# Mutating a minibinder against a bacterial response regulator

The target is a bacterial response regulator.

Target sequence: MADFTGKSILLVDDDVDLLTGLVFQLKRLGFDTVTAETQRDGERLIDETTPDIAVFDLMLEHLDAGFTLCHRMKRKHPGTPVILLTGVTAETGLEFDTVTADERSWVKADAMLAKPIRFEQLQREIERLL

Starting binder: MSKAIRDFIKKYKKLLRDFFRAAAKPFKKIKDSGLGGDDLEEAEDELFEFAIKEFREFLSNFLKEYKQLKKKEKQ

Structure prediction before any mutation:
């Protein structure tokens, strides 16, 4: 099992139940966790901390929040991997799977996962990126 | 899922891809322009702000139309 003792992860998502569950599982992997429930608080934490990896919800108080957080993260911490989570697929069936990595390169997210996620999915991406 | 909703989702999957393809072009141009350092970052930030404004409008329109079609189907 992977051990991330000494690593930190930033989570930004307005779903408190999801955050609580992710924090529990990530702490069992050894992570120090830092969380925010809004884009504004996420931006502050990007400025104030140096996480080793980040997970952002795509849609928070704004439909573009996750992309904006990712852009800010990459400016402040260019080496920090970012995973985006999106609920739009579960709600509507609209998938981002036809958009190639080259076509979305300007977003600069290192992975994008559709909600609902299983923790094993998230863990695999974290292991790949760290 | 009705044919109308399936056709609507199919339409928007294509539009989503077209959006990302079109948005990527100016980013590639400024990378190839010879700009570097702060000038490149400033140009990228300006392009990002424009692209994200367009994406917000795209997704808002998609969600509005989707909700209207779902309401219509339930009646």
């Amino acid at each position: 099992m992977a051990d991330f003792t000494g690593k930190s992860i930033l989570l930004v998502d307005d779903d408190v139940d999801l955050l609580t569950g992710l924090v529990f599982q990530l702490k069992r992997l050894g992570f120090d966790t830092v969380t925010a429930e809004t884009q504004r608080d996420g931006e502050r934490l990007i400025d104030e901390t140096t996480p080793d990896i980040a997970v952002f919800d795509l849609m928070l108080e704004h439909l573009d929040a996750g992309f904006t957080l990712c852009h800010r993260m990459k400016r402040k911490h260019p080496g920090t991997p970012v995973i985006l989570l999106t609920g739009v697929t579960a709600e509507t069936g609209l998938e981002f799977d036809t958009v190639t990595a080259d076509e979305r390169s300007w977003v600069k997210a290192d992975a994008m996962l559709a909600k609902p996620i299983r923790f094993e999915q998230l863990q695999r991406e974290i292991e790949r990126l760290l | 899922m009705s044919k109308a909703i399936r056709d609507f989702i199919k339409k928007y999957k294509k539009l989503l891809r077209d959006f990302f393809r079109a948005a990527a072009k100016p980013f590639k141009k400024i990378k190839d322009s010879g700009l570097g350092g702060d000038d490149l970052e400033e140009a990228e930030d300006e392009l990002f702000e424009f692209a994200i404004k367009e994406f917000r409008e795209f997704l808002s329109n998609f969600l509005k139309e989707y909700k209207q079609l779902k309401k219509k189907e339930k009646q």

All structures and binding effects here are computed rather than measured, so they may be mistaken.

## Mutant 1

Does mutating the binder's glutamate 41 to aspartate and leucine 59 to methionine make it less effective at binding?

Prediction: No, more effective, and both mutations enter the running best. On the binder's second helix, Asp41 keeps a backbone hydrogen bond with target Arg75 and adds a salt bridge to it. Binder Met59 still touches target Leu63, but trades Val88 for Leu94. Either mutation could supply the gain.

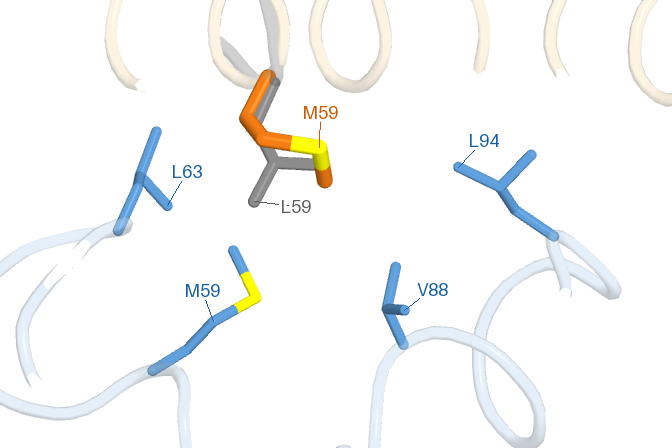
Leucine 59 (gray) to methionine (orange), with target Met59, Leu63, Val88 and Leu94 in blue. Here and below, any dashes link polar atoms that lie close in one sampled model; only those that persist from model to model count as bonds in the text.

## Mutant 2

Would you keep or drop a mutant taking glutamate 44 to proline and phenylalanine 48 to tyrosine?

Prediction: Drop it; binding suffers. Pro44 gives up salt bridges to target Lys74, Arg75 and Lys108, and may distort the second helix. Tyr48 holds on to target His71 and Trp106 but leaves Phe67 and Thr68, perhaps because its hydroxyl is awkward to bury.

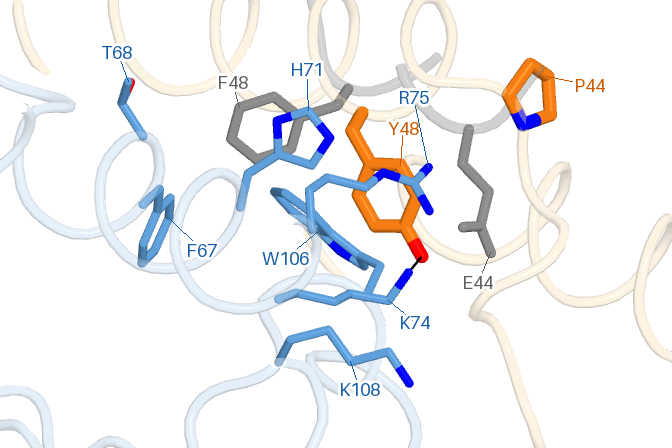
Glutamate 44 to proline and phenylalanine 48 to tyrosine, with target Phe67, His71, Arg75 and Trp106.

## Mutant 3

Can you tell me if aspartate 41 to glutamate, with aspartate 45 to arginine, compromises binding?

Prediction: Yes, binding is compromised. Binder Asp45 hydrogen-bonds to target His71 and pairs with Arg75, whereas arginine sets a positive charge beside that positive residue, probably repelling it. Glu41 also loses steady contact with the target.

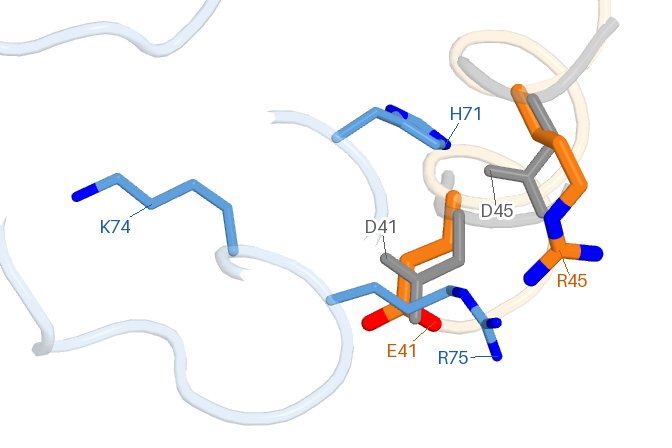
Aspartate 41 to glutamate and aspartate 45 to arginine, with target His71, Lys74 and Arg75.

## Mutant 4

If we mutate phenylalanine 48 to tryptophan and arginine 56 to glutamine, does binding suffer?

Prediction: Yes, severely. Trp48 meets the same target residues as phenylalanine, so the contacts reveal no cost for its bulk. Gln56 replaces a salt bridge to target Asp64 with a hydrogen bond and packing, and the lost charge pairing may contribute.

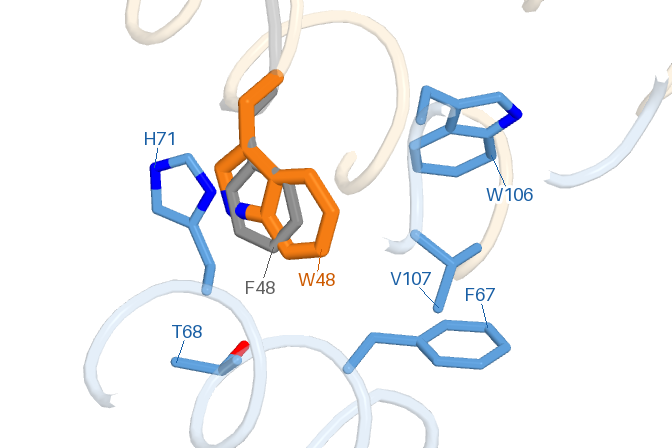
Phenylalanine 48 to tryptophan, with target Phe67, Thr68, His71 and Trp106.

## Mutant 5

How would you classify the effect of alanine 23 to phenylalanine plus aspartate 45 to tryptophan: enhancing, neutral or detrimental?

Prediction: Strongly detrimental. Phe23, on the first helix, touches target Trp106 just as alanine does. Trp45 lies against target His71 and Arg75 without aspartate's polar bonds, and binder Asp41 loses part of its hold on Arg75. Bulk seems a poor substitute for charge here.

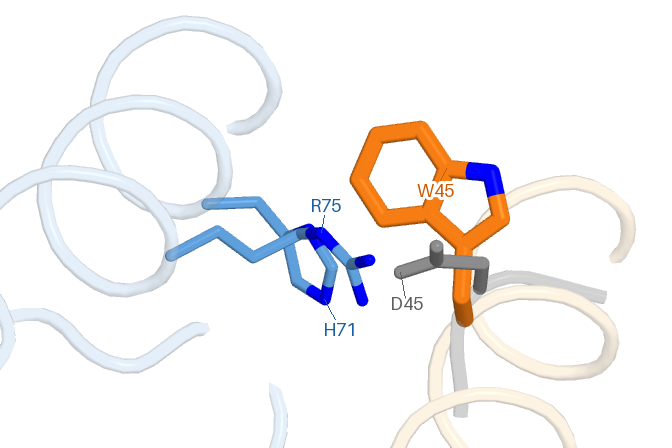
Aspartate 45 to tryptophan, with target His71 and Arg75.

## Mutant 6

Do lysine 31 to alanine and aspartate 45 to proline render the binder less effective?

Prediction: Yes, far less effective. Neither residue at 31 has a steady target partner, which points toward position 45. Proline there loses target His71, only grazes Arg75, and lacks the backbone hydrogen that helps hold a helix together.

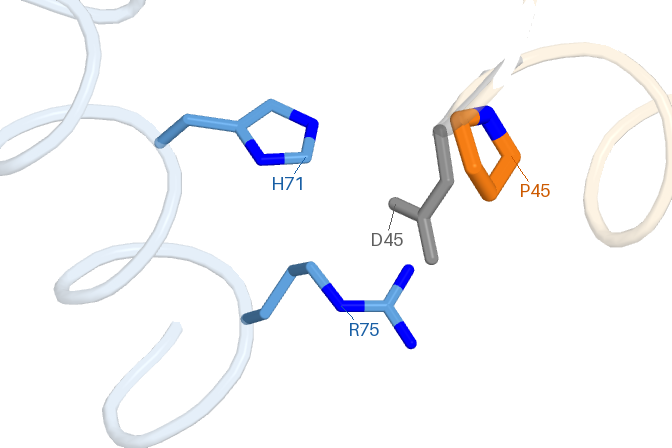
Aspartate 45 to proline, with target His71 and Arg75.

## Mutant 7

Is aspartate 45 to valine, with methionine 59 to asparagine, one to keep or drop?

Prediction: Drop it; binding suffers greatly. This mutant cannot be placed reliably on the target, so its contacts are unknown. Plausibly, valine cannot replace the salt bridge to target Arg75, while polar asparagine suits the target's Leu63 and Leu94 poorly.

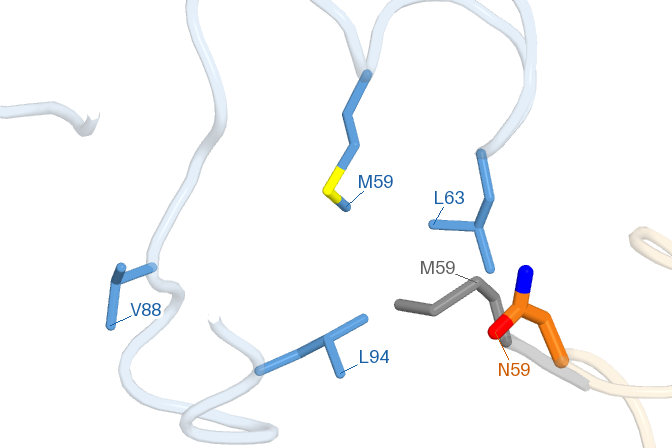
Methionine 59 to asparagine, with target Met59, Leu63, Val88 and Leu94.

## Mutant 8

Do phenylalanine 55 to lysine and arginine 56 to asparagine compromise binding?

Prediction: Yes, badly. Lys55 takes over the salt bridge to target Asp64 that Asn56 cannot make. It still touches target Phe67 but loses Phe96, suggesting that a charge pair cannot make up for an aromatic ring in this hydrophobic patch.

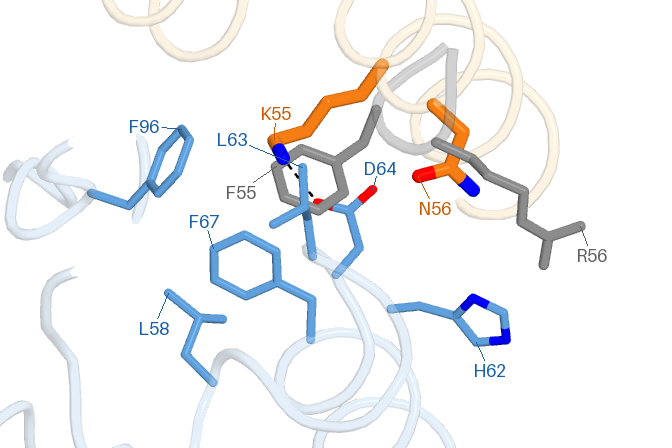
Phenylalanine 55 to lysine and arginine 56 to asparagine, with target Asp64, Phe67 and Phe96.

## Mutant 9

If we take tyrosine 12 to arginine and phenylalanine 20 to isoleucine, does binding suffer?

Prediction: Yes, it suffers. Binder Tyr12 only brushes the target, making position 20 the likelier cause. From the first helix, Phe20 nestles among target Phe67, Phe96, Val99, Glu103, Arg104 and Trp106. The smaller isoleucine reaches only Glu103 and Trp106, though it adds a backbone hydrogen bond with the latter.

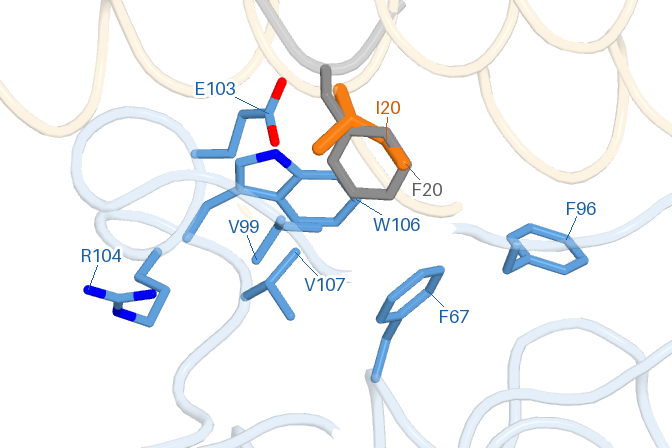
Phenylalanine 20 to isoleucine, with target Phe67, Phe96, Val99 and Trp106.

## Mutant 10

Is arginine 17 to valine, with lysine 28 to glutamate, enhancing, neutral or detrimental to affinity?

Prediction: About neutral, and the running best stands. Val17 keeps touching target Thr98 but gives up a salt bridge to Glu103, while position 28 loses its bridge to target Asp102. These pairings appear dispensable, perhaps because water competes for the charges.

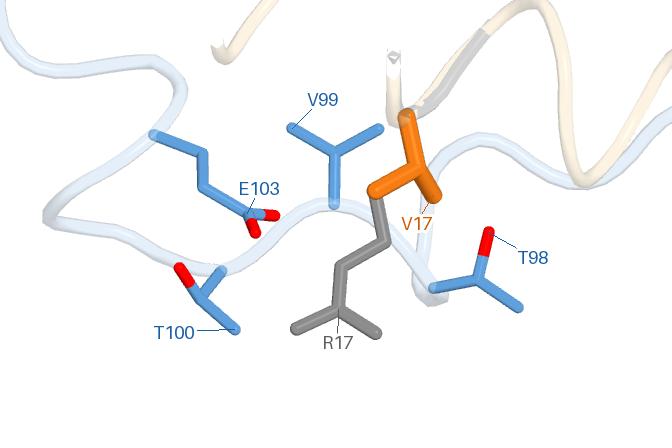
Arginine 17 to valine, with target Thr98, Val99 and Glu103.

## Mutant 11

Do lysine 13 to tyrosine and alanine 24 to glutamate leave the binder less effective?

Prediction: Yes, less effective. Tyr13 rests on target Leu94 and Val99 but forfeits lysine's salt bridges to Glu95 and Asp97. Binder Glu24 gains hydrogen bonds to target Ser105, yet sits beside Glu103. Both mutations make the helix less positive, which probably suits this acidic surface poorly.

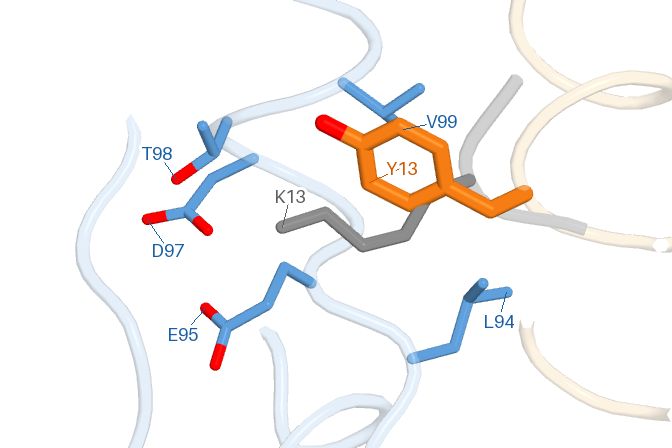
Lysine 13 to tyrosine, with target Leu94, Glu95, Asp97 and Val99.

## Mutant 12

Would you keep or drop phenylalanine 20 to asparagine together with phenylalanine 48 to leucine?

Prediction: Drop it; binding falls steeply. Asn20 hydrogen-bonds to target Trp106 but abandons Phe67, Phe96 and Val99. Leu48 loses target Phe67 and Thr68. Removing both rings probably leaves the hydrophobic center poorly covered.

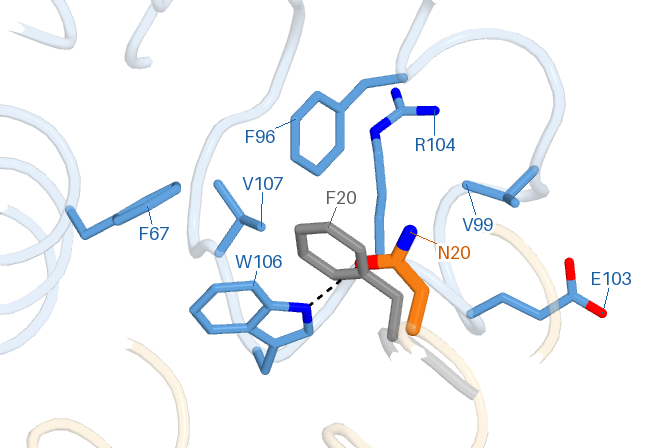
Phenylalanine 20 to asparagine, with target Phe67, Phe96, Arg104 and Trp106.

## Mutant 13

Can you tell me if alanine 24 to threonine and aspartate 41 to lysine compromise binding?

Prediction: No, binding is about the same, and the running best is unchanged. Thr24 hydrogen-bonds to the backbone of target Glu103. Lys41 loses the salt bridge to target Arg75 but keeps the packing and backbone hydrogen bond. Either that bridge matters little or threonine compensates.

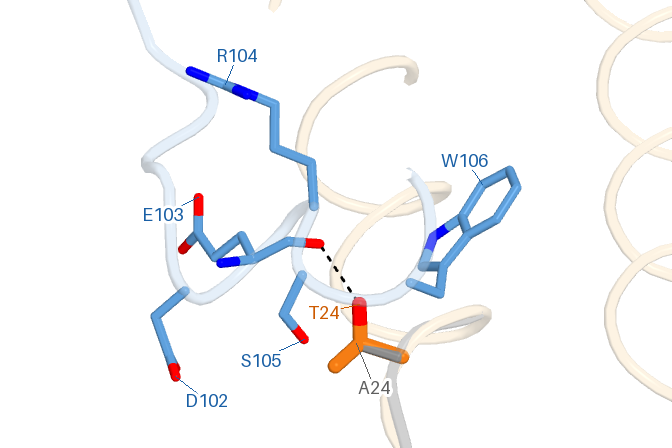
Alanine 24 to threonine, with target Asp102, Glu103 and Ser105.

## Mutant 14

If we mutate isoleucine 52 to leucine and phenylalanine 55 to tryptophan, does binding suffer?

Prediction: No, it improves, and both mutations join the running best. Leu52 touches target Asp64 and Phe67, as isoleucine does. Trp55 preserves the packing against target Asp64, Phe67 and Phe96 and adds a hydrogen bond to the backbone of target Leu63. A ring that also donates a hydrogen bond could explain the gain, although leucine may share the credit.

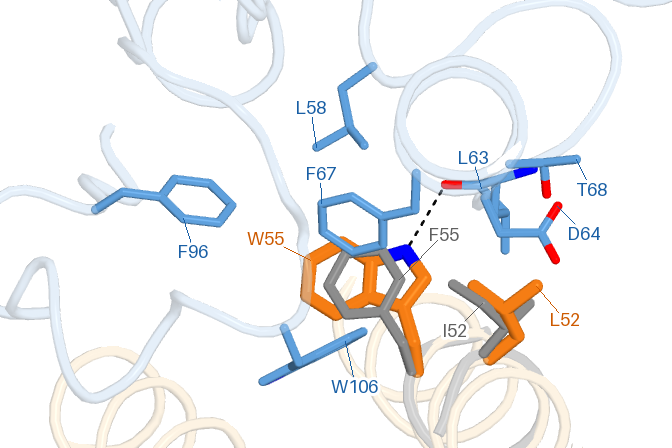
Isoleucine 52 to leucine and phenylalanine 55 to tryptophan, with target Leu63, Asp64, Phe67 and Phe96.

## Mutant 15

How would you classify leucine 16 to valine plus phenylalanine 62 to tyrosine: enhancing, neutral or detrimental?

Prediction: Highly detrimental. Binder Leu16 spans target Phe96 and Val99, whereas the shorter valine meets Leu94 and Phe96. Tyr62 keeps its packing and adds a hydrogen bond to the backbone of target Thr92. Suspicion therefore falls on valine, though burying tyrosine's hydroxyl could also be costly.

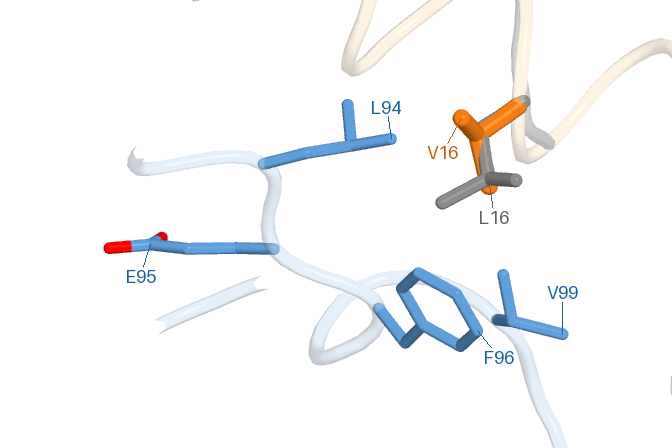
Leucine 16 to valine, with target Leu94, Phe96 and Val99.

## Mutant 16

Do leucine 16 to lysine and serine 60 to methionine make the binder less effective?

Prediction: Yes, much less effective. Position 60 hardly reaches the target either way. Lys16 hydrogen-bonds to target Thr98 and the Glu95 backbone but leaves Phe96, and binder Lys13 loses its salt bridges. The new polar contacts apparently cannot repay those losses.

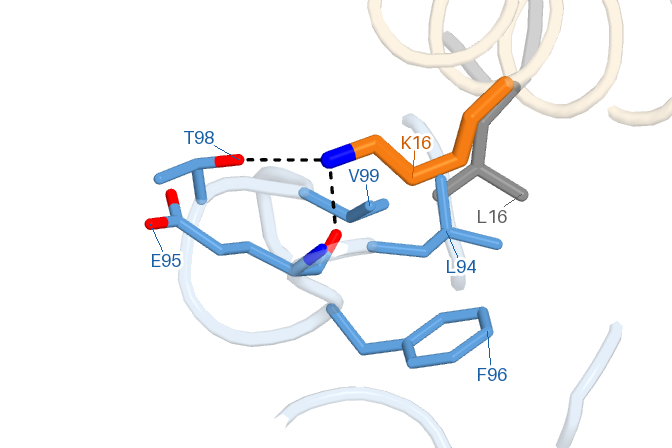
Leucine 16 to lysine, with target Glu95, Phe96, Thr98 and Val99.

## Mutant 17

Would you keep or drop leucine 16 to isoleucine with arginine 17 to tyrosine?

Prediction: Drop it; binding suffers heavily. Ile16, like valine, trades target Val99 for Leu94. Tyr17 loses the salt bridge to target Glu103, but mutant 10 tolerates that loss. This suggests that leucine's particular shape matters, without clearing the bulky tyrosine.

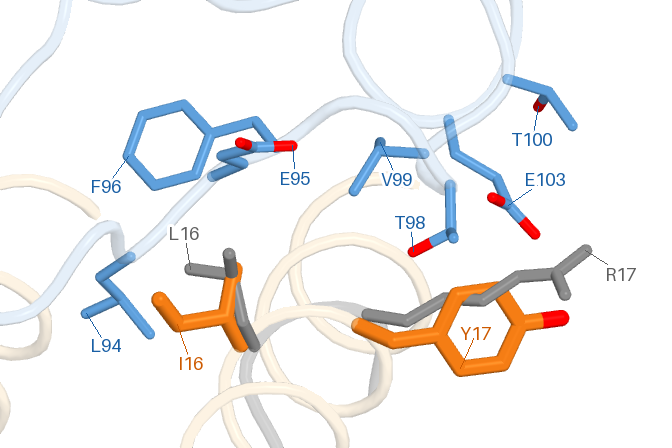
Leucine 16 to isoleucine and arginine 17 to tyrosine, with target Leu94, Phe96, Val99 and Glu103.

## Mutant 18

Does phenylalanine 20 to leucine, alongside glutamate 44 to glutamine, compromise binding?

Prediction: Yes, it does. Leu20 retains target Phe96, Glu103 and Trp106 but misses Phe67, Val99 and Arg104, so being hydrophobic may not suffice. Uncharged Gln44 also surrenders a salt bridge to target Arg75.

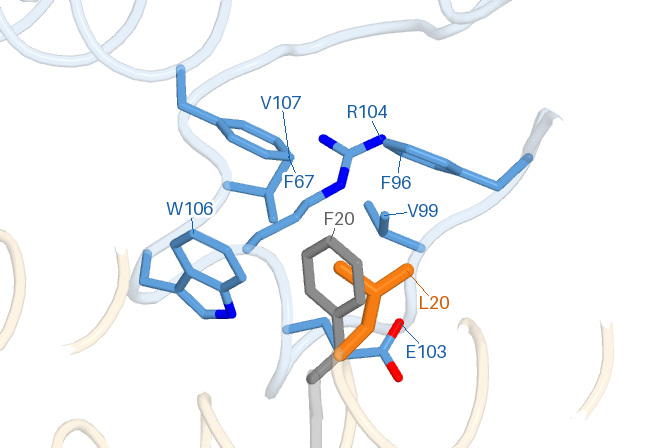
Phenylalanine 20 to leucine, with target Phe67, Phe96, Val99 and Trp106.

## Mutant 19

If we take arginine 21 to lysine and phenylalanine 27 to leucine, does binding suffer?

Prediction: Yes, it weakens. Lys21 still touches target Glu103 but, despite its charge, makes no salt bridge. Leu27 still meets target Trp106, though without an aromatic face. Either conservative mutation could be responsible.

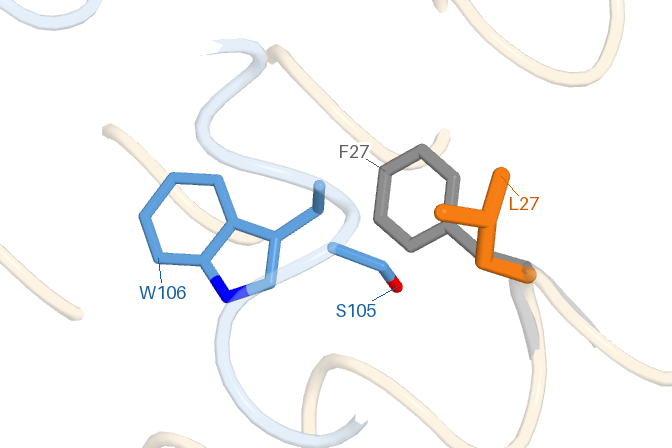
Phenylalanine 27 to leucine, with target Ser105 and Trp106.

## What this target wants

The best design overall is mutant 14, predicted to bind far better than the start, with a confidently modelled interface. It carries glutamate 41 to aspartate, isoleucine 52 to leucine, phenylalanine 55 to tryptophan and leucine 59 to methionine.

Final binder: MSKAIRDFIKKYKKLLRDFFRAAAKPFKKIKDSGLGGDDLDEAEDELFEFALKEWREFMSNFLKEYKQLKKKEKQ

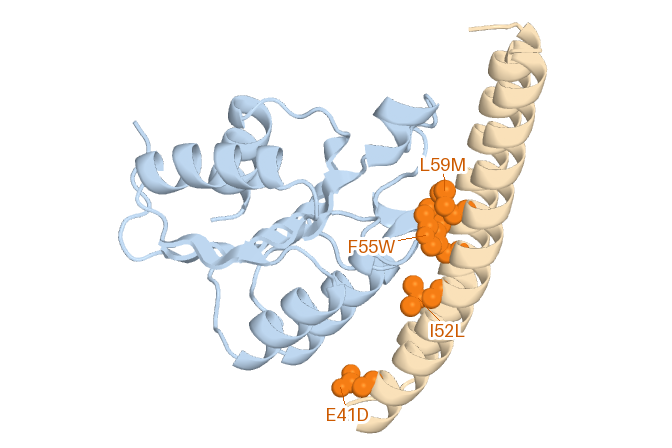
The final complex, with the target pale blue, the binder pale orange and the mutated side chains as orange spheres.

Every mutant pairs two mutations, so lessons about single positions are inferences. The predictions favor a closely fitted hydrophobic core over target Phe67, Phe96, Val99 and Trp106. The binder supplies it with leucine at 16, phenylalanine at 20 and 48, and an aromatic ring at 55, preferably tryptophan alongside leucine at 52. Methionine at 59 extends the packing to target Leu63.

Around that core, they favor complementary charges: binder Glu44 and especially Asp45 facing target Arg75, Arg56 facing target Asp64, and Lys13 and Arg21 facing the target's acidic stretch from Glu95 to Glu103. Charge appears more negotiable at binder positions 17, 28 and 41.

The predictions argue against shrinking the core rings or enlarging the one at 48, against beta-branched or charged residues at 16, against replacing Asp45, and against proline in the second helix. An extra hydrogen bond looks most useful when the existing packing survives.